# Designing a minibinder against a SnoaL-like domain

The target is a SnoaL-like domain-containing protein from Actinomycetes.

Target sequence: MTAATREVFERYHACWEARDPDRIAELHTADSVFHLHSGQAPVRGRAAVREAAAGMFALVPDLAFTFVSLRTGEDFWVVQWKLTGTSVSGAAVDVDLADFVVVENGAVKEKHSYVDGMAMQAALASPEAAGAETH

Starting binder sequence: SEEERVRRAIERALDDPARAAYVLFEQSAQAADNPRLRELLSRIVEIARNPSGSPAATYERARPLLREWFEAMLGTPHRGEFARLVRQ

A model of the two together, with the target as the first chain:
């Protein structure tokens, strides 16, 4: 039921707003898959999800999500965000993000994040390294 | 030796905050079953969330923890993938 799916979305996103890796992982199924489609391998299991989220917050401690749109199905959602923050290198993060999320029994079974890989790579590099990649 | 080359790559990465952060980010999930790596990452996150003075000063507080984190990765089943990444 799409109303139940929206409720899962709202609870799950509140955990990301709090930047709380433990709470994020608790809302994943035990065998959940999290895949950031930006060159990273898929992450499997609640413990690995926790560490992946912690790694994101170590890199961009002020990571924030600006809502763009949400579409829900019976057991999935697709959400668009603008992802913002400042990496520890001082680089600005300002990229478009879309998540396709599969829900099972009120928990996240699969989370697939699609981000502009070139923009994300530039945001992760030092300003000097990013400039050196031209030509 | 290969071990010597990897350790030099670790030091080069630590000298470049963006590179060190990228390596940590790419490999963080691999640390899930190692309590020491999880503890170190939690401490690194706390430093990042509570900056002191300049970004460089904040990074210097995290650097010893990052070094320990990188070196501990060499003792895990994921050392091969980590070594390839840090040497890139």
């Amino acid at each position: 039921m799409t109303a139940a799916t929206r409720e899962v979305f709202e609870r799950y996103h509140a955990c990301w707003e709090a930047r709380d890796p433990d709470r994020i992982a608790e809302l994943h199924t035990a065998d959940s898959v999290f895949h950031l489609h930006s060159g990273q391998a898929p992450v499997r299991g609640r413990a690995a999800v926790r560490e992946a989220a912690a790694g994101m917050f170590a890199l961009v401690p002020d990571l924030a999500f600006t809502f763009v749109s949400l579409r829900t199905g019976e057991d999935f959602w697709v959400v668009q965000w603008k992802l913002t923050g400042t990496s520890v290198s001082g680089a600005a993060v300002d990229v478009d993000l879309a998540d396709f999320v599969v829900v099972e029994n009120g928990a996240v079974k699969e989370k697939h994040s699609y981000v502009d890989g070139m923009a994300m790579q530039a945001a992760l590099a030092s300003p000097e390294a990013a400039g050196a990649e031209t030509h | 030796s290969e071990e010597e080359r990897v350790r030099r790559a670790i030091e080069r990465a630590l000298d470049d905050p963006a590179r060190a952060a990228y390596v940590l980010f790419e490999q963080s999930a691999q640390a899930a079953d190692n309590p020491r790596l999880r503890e170190l990452l939690s401490r690194i996150v706390e430093i990042a969330r509570n900056p002191s003075g300049s970004p460089a000063a904040t990074y210097e507080r995290a650097r010893p923890l990052l070094r320990e984190w990188f070196e501990a990765m060499l003792g895990t089943p994921h050392r091969g993938e980590f070594a390839r990444l840090v040497r890139q």

All structures and outcomes here come from computational predictions of the interface, not from measurements.

## Ala29Pro

Q: What does Ala29Pro do in the binder's second helix?

A: It is predicted to be advantageous. Alanine rests against target Val43, while proline keeps that contact and also reaches target Ala52. Proline often disrupts helices, but here its compact ring seems to suit a nonpolar patch. This variant becomes the parent sequence, the best design so far, on which the next replacement is made and judged.

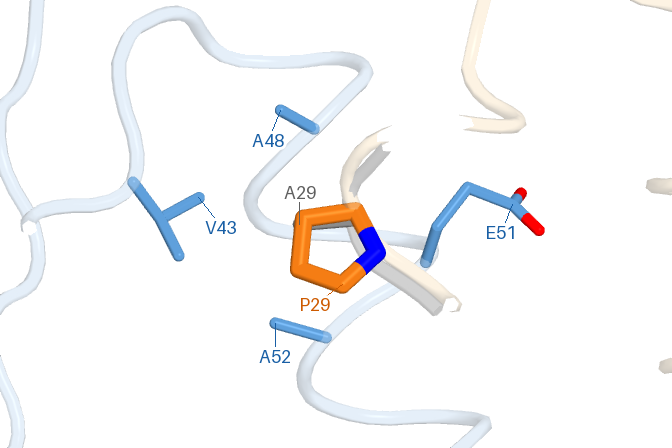
Ala29Pro near target Val43, Ala48, Glu51 and Ala52, with the old side chain gray, the new one orange and target residues blue. Here and below, any dashes link polar atoms that lie close in one sampled model; only those that persist from model to model count as bonds in the text.

## Glu26Gly/Arg49Gln

Q: How does Glu26Gly/Arg49Gln fare?

A: The pair is predicted to be advantageous. In the second helix, Gly26 gives up glutamate's hydrogen bond to target Gln40, and binder Phe25 loses touch with target Leu124. In the third, Arg49 only grazes target Ala18, Arg19 and Pro61, whereas Gln49 hydrogen-bonds to the Arg19 backbone. Removing a positive charge near an arginine may help, but neither replacement is tested alone. Both carry forward.

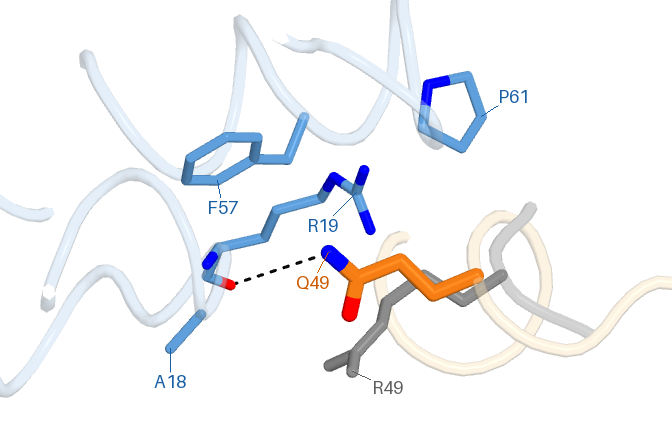
Arg49Gln with target Ala18, Arg19, Phe57 and Pro61.

## Leu24Gln

Q: What follows from Leu24Gln in the second helix?

A: The prediction is severe damage. Leucine only brushes target Ala58, yet with glutamine the binder has no reliable placement on the target. So faint a contact hardly explains this; leucine may instead support the binder's own fold.

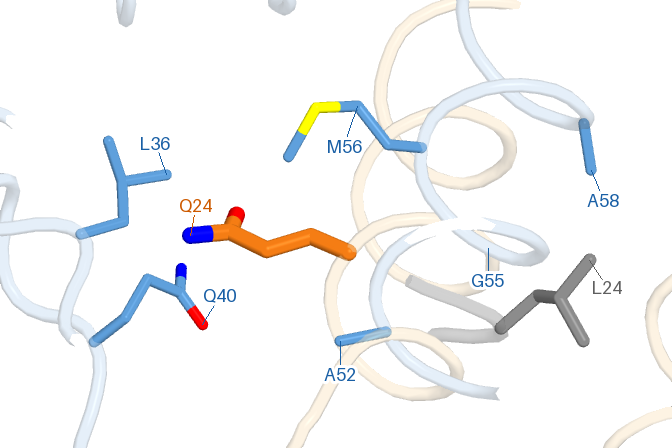
Leu24Gln, overlaid on the parent's pose, near target Gly55, Met56 and Ala58.

## Tyr22Gln

Q: What is the effect of Tyr22Gln, also in the second helix?

A: This replacement is predicted to be advantageous. Tyrosine has no persistent target contact, but the flexible glutamine offers its amide for a hydrogen bond to the backbone of target Leu124. Binder Phe25 also settles against target Gly55. Either change could contribute, and Gln22 joins the parent sequence.

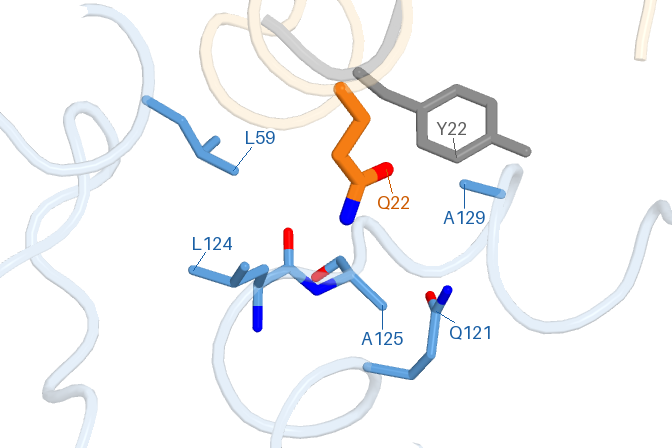
Tyr22Gln near target Leu59, Gln121 and Leu124.

## Gln22Val/Phe25Ile

Q: What happens with Gln22Val/Phe25Ile?

A: Together they are predicted to be highly damaging. Valine's side chain cannot hydrogen-bond, and the link to target Leu124 disappears. Ile25 retains phenylalanine's contacts with target Gly55, Met56 and Leu59 but misses Leu36 on a strand. The aromatic ring may be needed to span this hydrophobic patch, though the two effects cannot be separated.

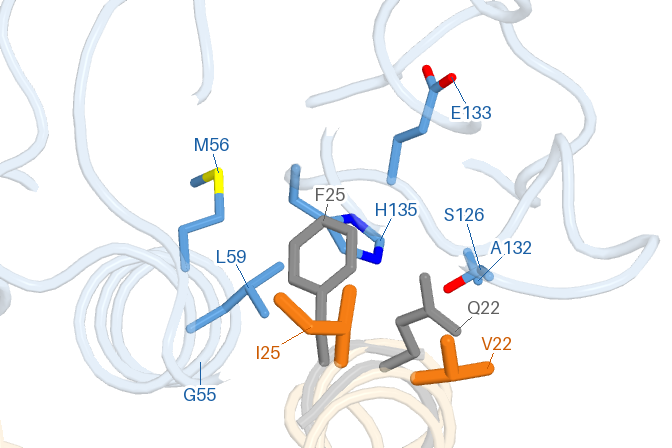
Gln22Val/Phe25Ile with target residues including Gly55, Met56 and Leu59.

## Ala21Gln/Leu41Lys

Q: How does the design respond to Ala21Gln/Leu41Lys?

A: A strongly damaging effect is predicted. In the parent, Ala21 of the second helix touches target Leu59, and Leu41 of the third lies against target Ala54. The variant's binding mode is uncertain. Both replacements bring polar groups to nonpolar contacts, so either could be responsible.

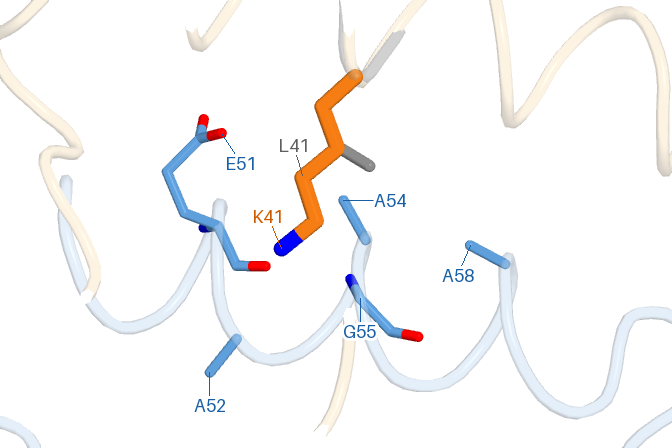
Leu41Lys, superimposed on the parent's pose, near target Glu51, Ala54 and Ala58.

## Ser28Leu/Gln49Ala

Q: What comes of Ser28Leu/Gln49Ala?

A: This variant is predicted to be severely damaging. Ser28, in the second helix, sits against target Glu51 and hydrogen-bonds to its backbone, while Gln49 bonds to the backbone of target Arg19. No dependable complex emerges after the change. Neither new side chain can form such bonds, and leucine may also crowd the target helix.

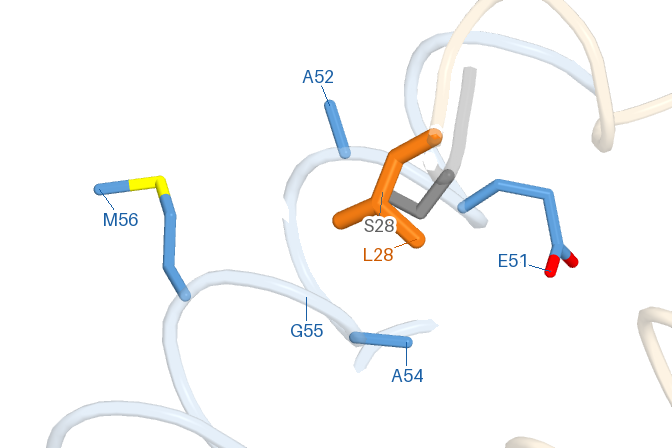
Ser28Leu, placed on the parent's pose, beside target Glu51, Ala52 and Gly55.

## Val45Gln

Q: What does Val45Gln do in the third helix?

A: It is predicted to be very damaging. Valine nestles against target Ala54 and Ala58. Glutamine instead reaches target Pro21 and Phe57 and hydrogen-bonds to the Arg19 backbone. Binder Gln49 loses its own bond there, and binder Phe25 loses target Gly55. The new contacts apparently cannot make up for valine's close fit.

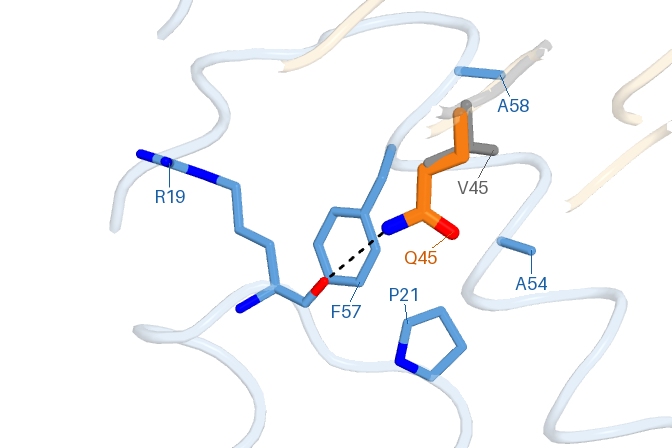
Val45Gln with target Arg19, Pro21, Ala54, Phe57 and Ala58.

## Leu24Gln

Q: How does Leu24Gln fare now that the parent carries Gln22?

A: Again the replacement is predicted to be highly damaging. Leucine's contact with target Ala58 is still marginal, and the variant again lacks a credible docking position. The repeat is consistent with a structural role for leucine.

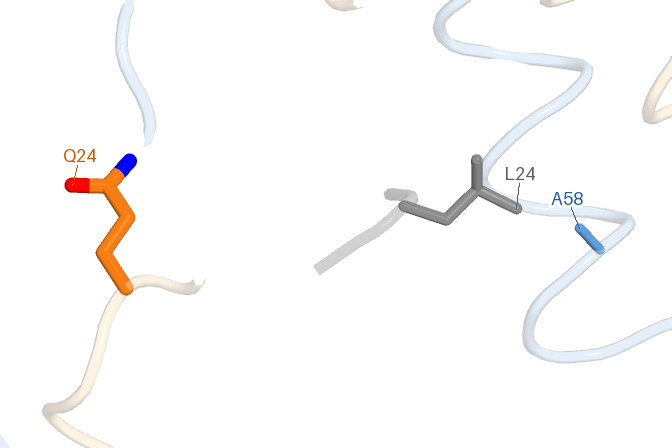
Leu24Gln, overlaid on the parent's pose, beside target Ala58.

## Gln22Tyr/Ser42Ala/Gln49Ala

Q: What is the result of Gln22Tyr/Ser42Ala/Gln49Ala?

A: Severe damage is predicted. In the parent, Gln22 and Gln49 hydrogen-bond to the backbones of target Leu124 and Arg19, and Ser42, in the third helix, bonds to target Arg50. The variant cannot be placed with confidence. Earlier designs dock with Tyr22, so that reversal alone is an unlikely explanation; replacing these polar residues together may be too much.

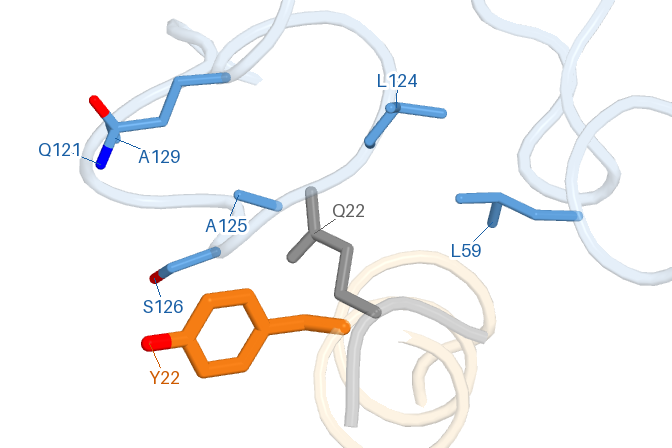
Gln22Tyr near target Leu59, Gln121 and Leu124.

## Gln22Leu/Ser28Asp/Val45Met

Q: What about Gln22Leu/Ser28Asp/Val45Met?

A: The combination is predicted to be strongly damaging, leaving no trustworthy model of the complex. Leucine cannot reproduce Gln22's bond to target Leu124, Asp28 brings a negative charge to serine's place beside target Glu51, and Met45 is longer than the valine that fits target Ala54 and Ala58. Any of these could matter.

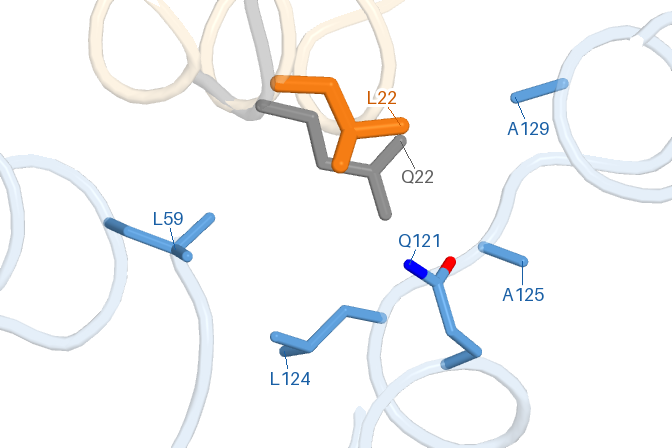
Gln22Leu, superimposed on the parent's pose, near target Leu59, Gln121 and Leu124.

## Ala32Leu

Q: How does Ala32Leu in the second helix turn out?

A: This change is predicted to be very damaging. Alanine lies against target Ala47 and Ala48, and with leucine the binder finds no convincing position. Facing alanines let helices approach closely, so there is probably no room for a larger side chain.

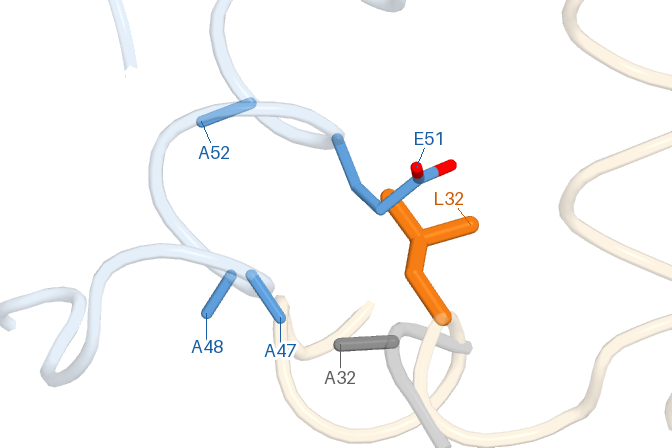
Ala32Leu, placed on the parent's pose, near target Ala47, Ala48 and Glu51.

## Val45Leu

Q: What is the effect of Val45Leu?

A: It is predicted to be damaging, though less so than Val45Gln. Leucine keeps target Ala54 and reaches Pro21 and Phe57, but loses Ala58, and binder Phe25 again parts from target Gly55. Since both longer side chains disturb the packing similarly, shape seems to matter here as well as hydrophobicity.

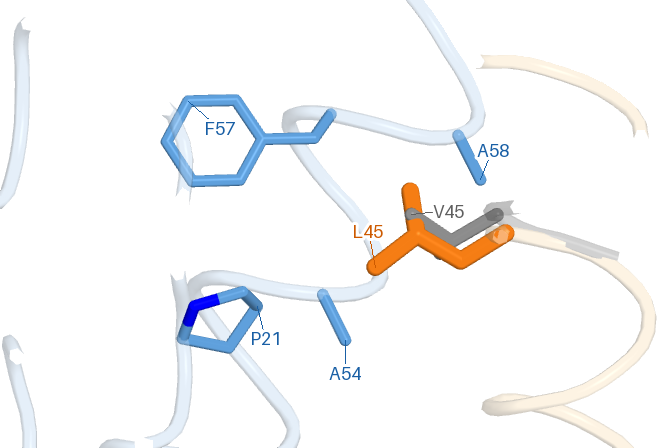
Val45Leu with target Pro21, Ala54, Phe57 and Ala58.

## Pro17Thr

Q: What follows from Pro17Thr at the start of the second helix?

A: The predicted effect is severely damaging. Proline merely skims target Val88, and the threonine variant has no reliable bound arrangement. The contacts do not account for this, although proline's rigidity may help set the helix in place.

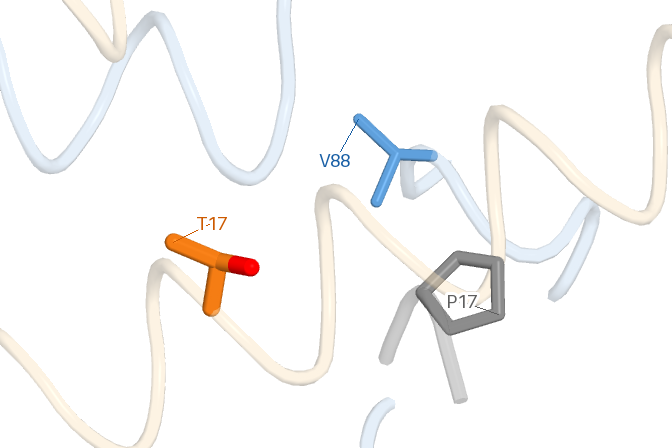
Pro17Thr, overlaid on the parent's pose, near target Val88.

## Gln27Met/Ala31Gly/Ser42Asp

Q: How does Gln27Met/Ala31Gly/Ser42Asp perform?

A: The set is predicted to be advantageous. Asp42 turns serine's hydrogen bond with target Arg50 into a salt bridge. In the second helix, position 27 has no lasting target contact before or after, while Gly31 just grazes target Glu51 where alanine had no steady partner. Binder Gln22 and Gln49 lose their bonds to the target backbone, and Gln49 now leans on target Pro61. Charge pairing is a plausible cause of the gain, but no variant isolates it. All three replacements carry forward.

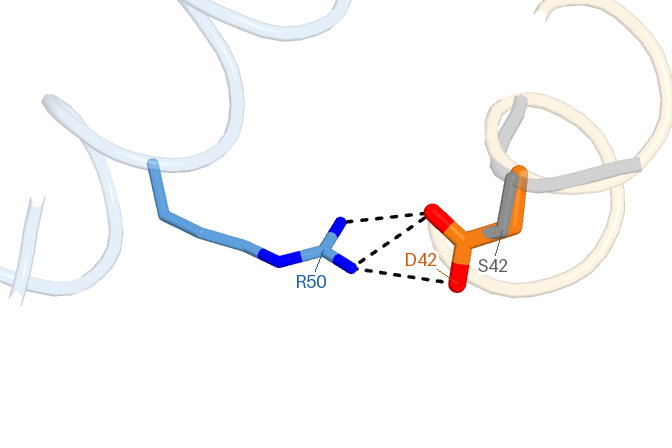
Ser42Asp beside target Arg50.

## Ala21Val

Q: What does Ala21Val do?

A: It is predicted to be tolerated, with essentially no change. Valine keeps alanine's contact with target Leu59 and adds Ala58 and Val88, and binder Gln22 regains its bond to target Leu124. The extra contacts bring no evident benefit, so the parent sequence keeps Ala21.

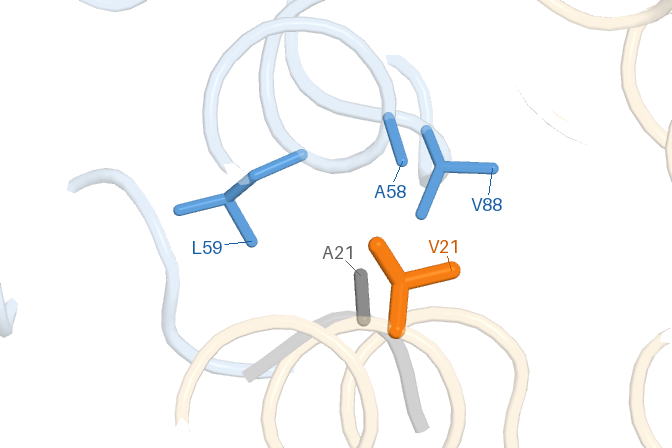
Ala21Val with target Ala58, Leu59 and Val88.

## The resulting design

The best design carries Tyr22Gln/Glu26Gly/Gln27Met/Ala29Pro/Ala31Gly/Ser42Asp/Arg49Gln. It is predicted to be far better than the start, and its interface is modelled with confidence.

Final binder sequence: SEEERVRRAIERALDDPARAAQVLFGMSPQGADNPRLRELLDRIVEIAQNPSGSPAATYERARPLLREWFEAMLGTPHRGEFARLVRQ

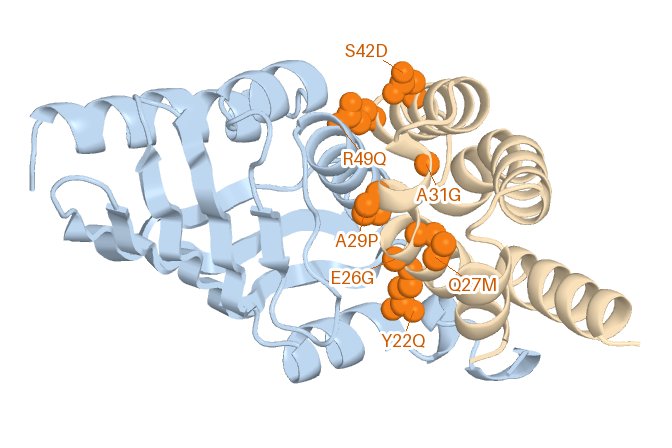
The final complex, with the target pale blue, the binder pale orange and side chains that differ from the start as orange spheres.

## What this target wants from a binder

The predictions favor closely fitted, mostly nonpolar side chains along the target helix that includes Ala47 to Leu59. Binder Phe25 supplies a broad ring against target Leu36, Gln40, Gly55, Met56 and Leu59. Around it, compact residues suit the surface: Pro29 on target Val43 and Ala52, Ala32 on Ala47 and Ala48, Val45 on Ala54 and Ala58, and alanine or valine at 21 on Leu59. Binder Leu41 adds packing on target Ala54, and binder Ala48 and Gln49 cover target Pro61.

The favored polar contacts are binder Ser28 to the backbone of target Glu51, and salt bridges from binder Asp42 to target Arg50 and from binder Arg38 to target Glu51, although Arg38 also lies near the like-charged Arg50. Glutamine is preferred to tyrosine at binder position 22, even though its hydrogen bond comes and goes.

The predictions argue against longer side chains at binder positions 32 and 45, and against disturbing Pro17 or Leu24, however little they touch the target. Shrinking Phe25, enlarging Ser28 or making positions 21 and 41 polar also looks risky, though that evidence comes only from combined replacements.